Reading a nanobody interface on 3-phosphoglycerate dehydrogenase

Our target is a 3-phosphoglycerate dehydrogenase, possibly just one domain of it, from an unclassified member of Candidatus Bathyarchaeota. The site combines a helical face with a short strand and nearby loops, and our binder is a nanobody of 118 residues. All the structures and outcomes we will discuss come from computation, and none has been measured.

Here is the target: MRVLVCDPVKNVGIEMLREAGFEVDVRPEITPDQLSRVIRNYDVLIVRSRTKVTRQLIERAERLKVIGRAGVGLDNIDVEAAEKRGITVLNTPEAPADSTAELTIGLILALARKIPSADKSMKEGRWL

And here is the starting nanobody, numbered straight along its chain with no antibody scheme: QVQLVETGGGLVQPGGSLKLSCAASGSTFNILSMGWYRQAPGKQRELVATMLINGTIYSEDSVKGRFTISRDNAKNTVYLQMNSLKPEDTAVYYCNAIQLRRRSEDYWGQGTQVTVSS

The two are predicted to dock like this:
Amino acid sequence: MRVLVCDPVKNVGIEMLREAGFEVDVRPEITPDQLSRVIRNYDVLIVRSRTKVTRQLIERAERLKVIGRAGVGLDNIDVEAAEKRGITVLNTPEAPADSTAELTIGLILALARKIPSADKSMKEGRWL
Amino acid sequence: QVQLVETGGGLVQPGGSLKLSCAASGSTFNILSMGWYRQAPGKQRELVATMLINGTIYSEDSVKGRFTISRDNAKNTVYLQMNSLKPEDTAVYYCNAIQLRRRSEDYWGQGTQVTVSS
């Protein structure tokens, strides 16, 4: 899976993704035009508040499965547009910004075990 | 919709222990995490400890070594064992669950008071 990180996050979060086998591109200064041109190549988009995930951006996405919002707010994401295209939007409850980034990434990793591979996760305890 | 019920709060002296329980009921499909937040008077609600569906634990630095989160998957219950309690731990403790439906949604219990005072 390919992940695009559009906003600054601590290296711990990036390392978590790479250790889990994700291909991670970190572009914290990506412009809206640049993002529009590359979004079709990514399965996961991670943003904070700076990057706007508009309907127009979502319409250019071809592989996007998950938008992770490192934080509680969703004002920068057109959630309705994402849901209509089957894109999962994840955010976290109120917490300090650094904690929310780690938790959001943890949720993406936990979700990835359910989506890309249905095998083997039966052995780690499940809430279902 | 998931419902969360906390138990185990109370009054305890500094250095004491408490064990909180949170049972999830109702529509418990696709719960991604269950955990604990706390809110002291006049402060913002903050993460204490949470456990993800894959077993990963996140906890606040100030409680590491003193608080232990655990779960009983058969009962859809998460526990918070709180040891070496300090007056600074005084707060309302809220159970939180993140459930994936069309998107991630979080649910909260009503809260249980923990008071650490001599």

At the outset, the binder's CDR1 and CDR2 lie near target W127 and the helix running from S99 to K114. CDR3 reaches target E83 and the stretch from V89 to P93. Each substitution is in the binder, and each variant is made from the running best and compared with it.

We begin with L52→F, in CDR2, where the leucine rests against target G106. The variant is predicted to bind more weakly, and we keep the starting design. It yields no reliable placement on the target, so we have no new contacts to explain the result.

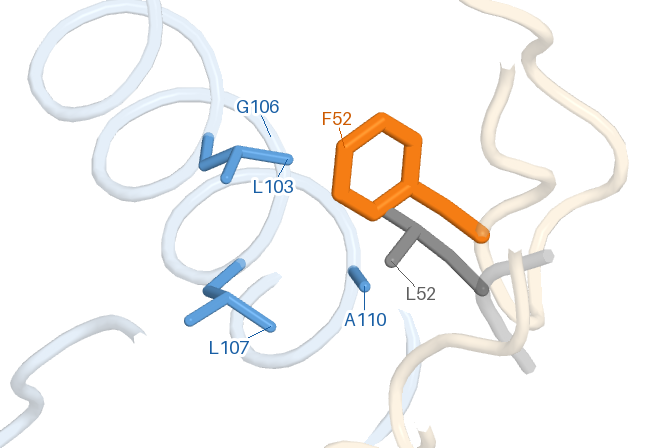
L52→F near target L103, G106, L107 and A110, with the old side chain in gray, the new one in orange and target residues in blue. In every panel, a dashed line is a polar contact in that particular model; only those that persist from model to model count as bonds in the text.

In CDR1, N30→R replaces an asparagine that hydrogen-bonds to target K114. The substitution is predicted to be harmless but no help, and is left behind. The arginine finds no lasting partner, which suggests that the original hydrogen bond contributes little.

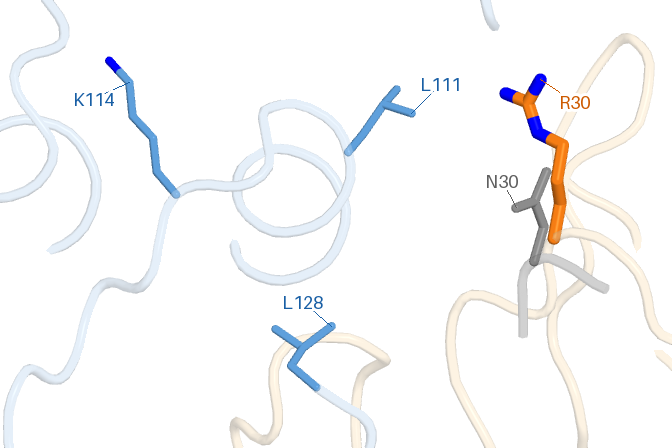
N30→R with target L111, K114 and L128.

I53→L alters a CDR2 residue that leans on target W127. The modelled interaction stays about as strong, so isoleucine remains. The leucine meets target A110 instead, while binder Y58 loses touch with target M16. One greasy contact may simply be standing in for another.

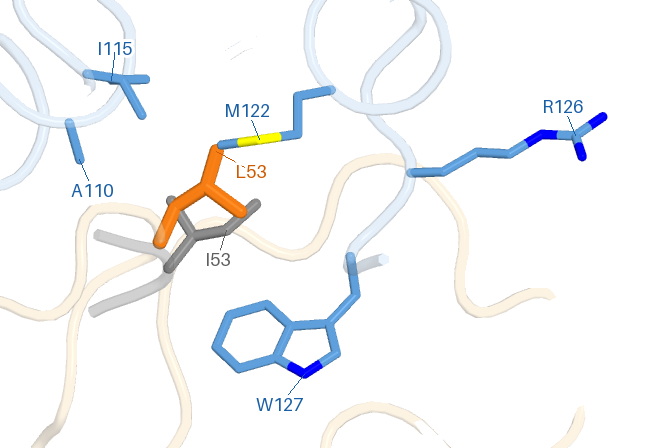
I53→L with target A110, M122 and W127.

Y58→S removes a CDR2 ring that spreads over target M16, E102, L103 and G106. In silico, the variant performs about level with the running best, and we do not adopt it. Serine holds no steady contact, so the tyrosine's broad footprint is apparently worth less than it looks.

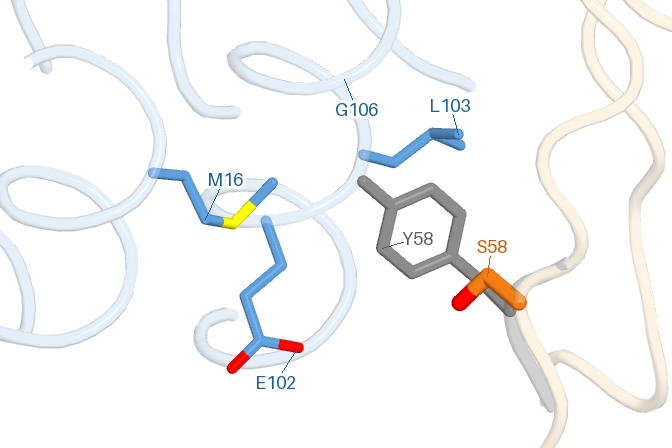
Y58→S with target M16, E102, L103 and G106.

Now consider N54→H/Y58→K/I98→L. Binder N54 grazes target A110 and R113, Y58 covers the patch we just saw, and I98 in CDR3 sits against target P93 and L107. The modelled interface deteriorates sharply, and the starting design stays. No dependable pose emerges, and with the substitutions arriving together we cannot blame any one of them.

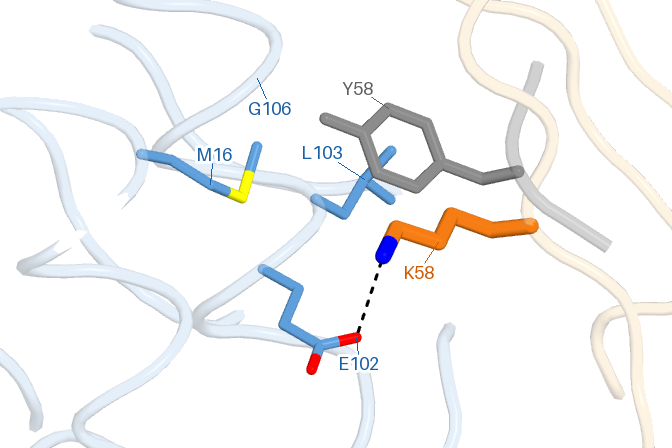
Y58→K with target M16, E102, L103 and G106.

Another combination is F29→S/L52→F/N54→D. Beforehand, binder F29 only brushes target L128, L52 touches G106, and N54 lies at the edge of A110 and R113. This variant is predicted to bind more tightly and becomes the running best. S29 has no steady contact, but F52 lies across target L103, G106 and L107, and D54 forms a salt bridge with R113. Elsewhere, binder L47 and E60 reach target S99, binder N76 hydrogen-bonds to the backbone of W127, and Y58 lets go of L103.

Glycine leaves room on a helix surface, which a flat ring can fill between neighbouring leucines. Yet L52→F alone was predicted to be harmful. Perhaps the salt bridge helps to seat the ring, though the credit has to go to the combination.

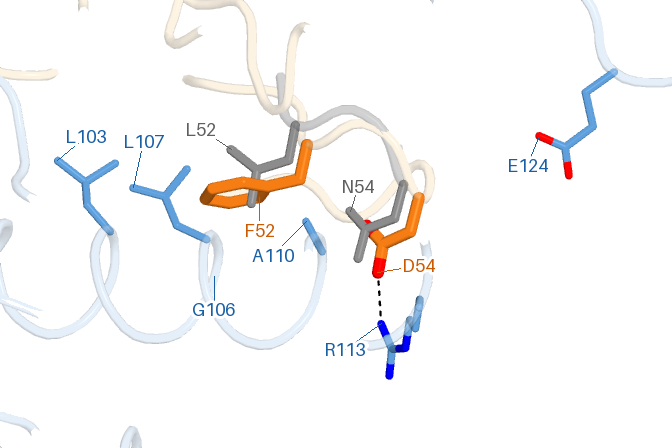
L52→F and N54→D with target L103, G106, L107, A110 and R113.

We turn to CDR3 with S104→L. The serine pairs backbone to backbone with target V89, nestles against L90, and hydrogen-bonds to N91, including its backbone. The leucine variant underperforms badly in silico and is dropped. It has no trustworthy pose, but we can infer a reason from what it replaces: a small polar residue fits close to a strand edge, where leucine adds bulk and offers no hydroxyl.

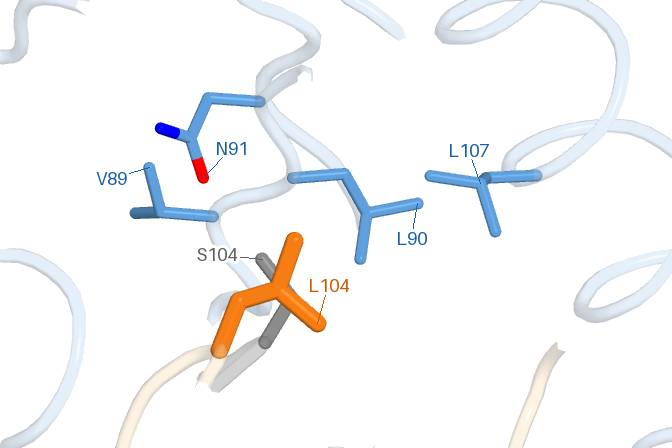
S104→L with target V89, L90, N91 and L107.

T56→L changes a CDR2 threonine that only just reaches target R113. The modelled interaction gets stronger, and we carry L56 forward. The leucine meets target M16, and binder Y58 gains a hydrogen bond to E102, although the bond from binder N76 to W127 goes. A longer nonpolar side chain plausibly suits the methionine better than threonine can.

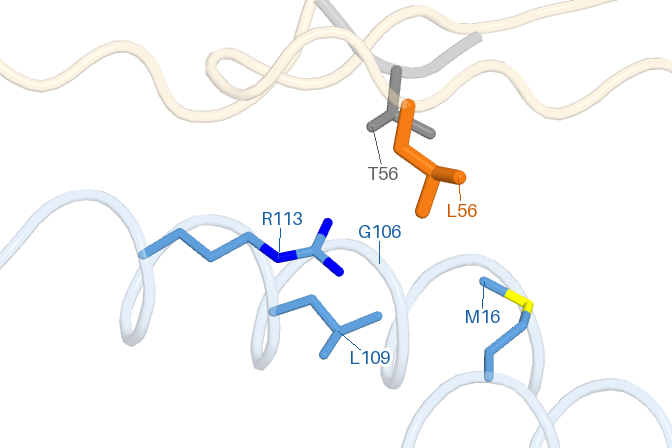
T56→L with target M16, G106, L109 and R113.

With Y58→I, we replace a tyrosine that by now both lies against target E102 and hydrogen-bonds to it. The substitution is predicted to be helpful and joins the running best. Isoleucine keeps the contact with E102 without the hydrogen bond, and binder N96 now touches target P93. As the earlier serine suggested, the ring seems dispensable. A compact side chain may let the surfaces settle together, though the contacts do not establish that.

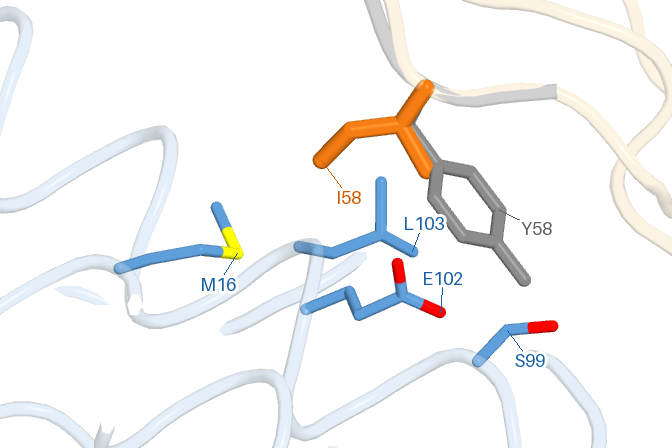
Y58→I with target M16, S99, E102 and L103.

N30→D/F52→I/S104→R touches all three CDRs. Binder N30 now skims target A118, S121, M122 and R126; F52 covers L103, G106, L107 and A110; and S104 holds the strand edge. The variant is predicted to bind far more weakly, and we discard it.

The pose shifts. D30 has no steady partner, I52 retains only L107, and R104 still reaches L90 and N91 but loses the backbone pairing with V89. Binder I58 and L100 pick up contacts, while L47 leaves the helix and I53 leaves L128. Either the thinner helix coverage or the disturbed strand pairing could be responsible.

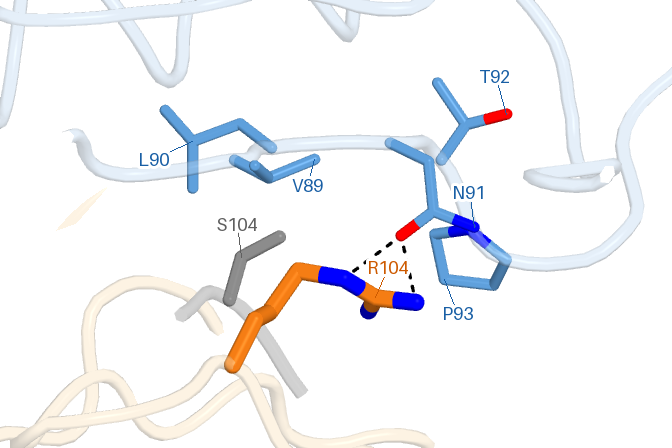
S104→R with target V89, L90, N91, T92 and P93.

Further along CDR3, D106→I replaces an aspartate that rests against target P93. Here the modelled interface improves, giving us a new running best. Isoleucine extends along target N91, T92 and P93, although binder E46 loses target P96 and binder N96 loses P93. The likely reason is that a proline ring favors a nonpolar neighbour, whereas covering an unpaired charge carries a cost.

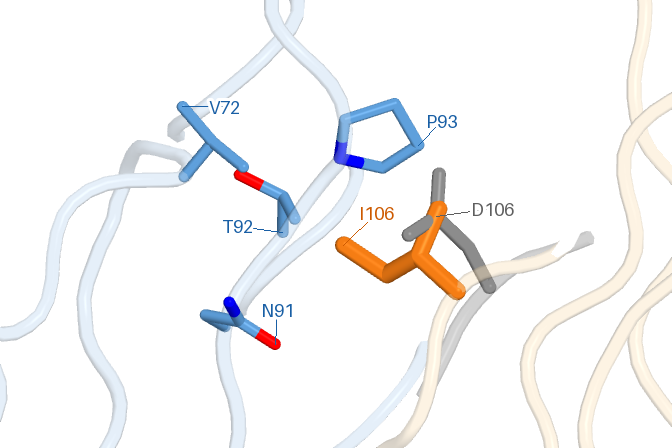
D106→I with target V72, N91, T92 and P93.

Back in CDR1, L32→Y swaps out a leucine in contact with target L107. The variant underperforms in silico, so we keep the leucine. Tyrosine reaches target A110, L111 and K114 instead of L107, and binder L100 comes against L90. The wider reach apparently fails to make up for the snug pairing of leucine with leucine.

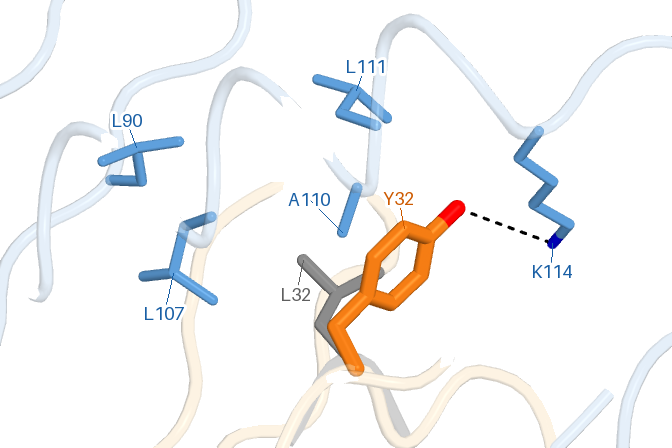
L32→Y with target L107, A110, L111 and K114.

Take I31→P/F52→S/S104→D. Binder I31 lies against target W127, F52 spans the helix from L103 to A110, and S104 pairs with the strand. The modelled interaction gets much weaker, and none of this is retained.

P31 has no steady contact, and S52 scarcely reaches A110. D104 keeps L90 and a bond to the N91 backbone but gives up the V89 pairing. Binder L32 gains A110, while R102 loses its salt bridge to target E83 and R103 loses V89. Several parts of the interface suffer at once, so we cannot apportion the damage.

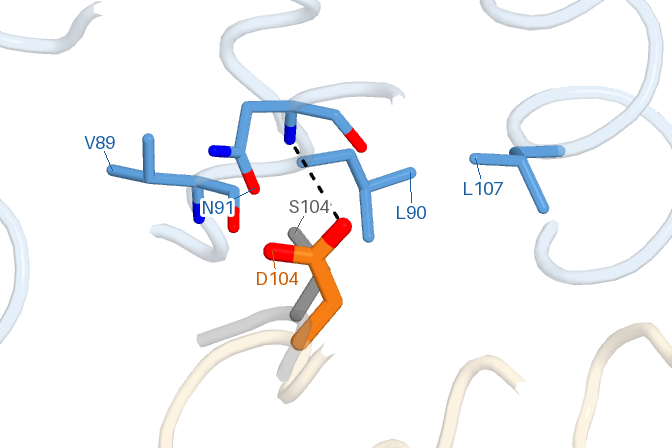
S104→D with target V89, L90, N91 and L107.

S29→F restores the original phenylalanine where the serine has no steady target contact. The predicted effect is neutral, and S29 stays. The ring touches target M122 to no evident benefit, which suggests that position 29 had little to do with the earlier combined gain.

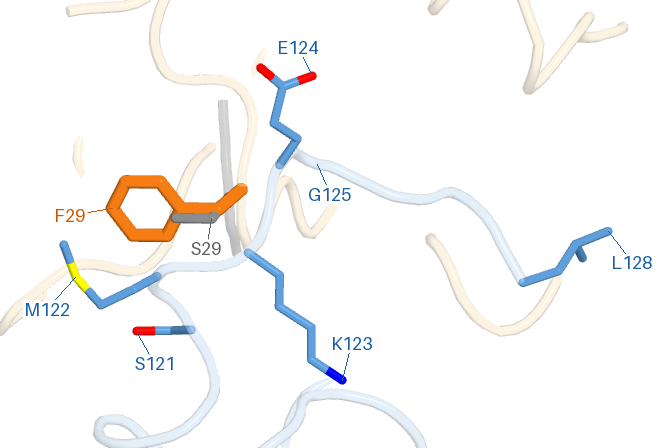
S29→F with target S121, M122, G125 and L128.

L100→Y enlarges a CDR3 residue in light contact with target T88, L90 and L111. It is predicted to be very harmful and is set aside. The tyrosine hydrogen-bonds to T88 and presses against T88 and L111, while binder R103 loses target V89. The ring may displace CDR3 from the strand, but the contacts alone do not explain so large a drop.

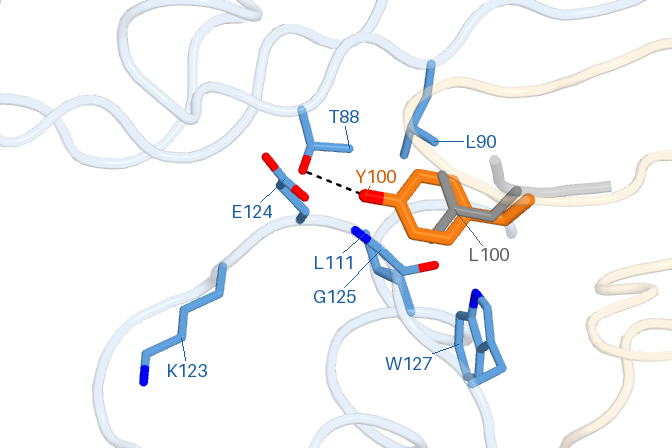
L100→Y with target T88, L90 and L111.

Our overall best therefore carries F29→S/L52→F/N54→D/T56→L/Y58→I/D106→I. It is predicted to bind far more tightly than the starting design, and its interface is modelled with confidence.

Its sequence is: QVQLVETGGGLVQPGGSLKLSCAASGSTSNILSMGWYRQAPGKQRELVATMFIDGLIISEDSVKGRFTISRDNAKNTVYLQMNSLKPEDTAVYYCNAIQLRRRSEIYWGQGTQVTVSS

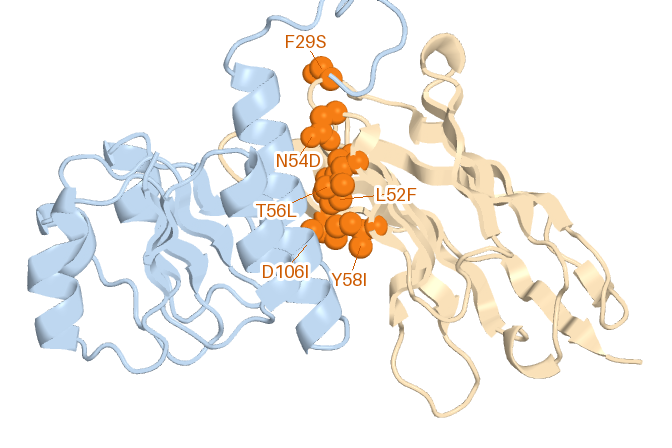
The whole final complex, with the target in pale blue, the binder in pale orange and the side chains that differ from the start as orange spheres.

So what does this target want? Along its helix, the predictions favor nonpolar cover for L103, G106, L107 and A110, supplied by binder L32, L47, T50, F52 and I98. The ring at 52 is favored in company with an acidic residue at 54, facing target R113. Isoleucine suits 58, and leucine suits 56, although its M16 contact is no longer evident in the final model. Target W127 is met by binder I31, M34, I53 and R71, and target P93 by Y37, I98, W108 and the favored nonpolar I106.

At the strand, the predictions favor a small polar serine at binder 104, paired with target V89 and N91. Beside it, binder R102 and R103 form salt bridges to target E83, though neither arginine was varied. Binder positions 29 and 30 appear forgiving. What the predictions advise against is replacing S104 with a bulky or charged residue, putting tyrosine at 32 or 100, and probably shrinking F52 once it is in place.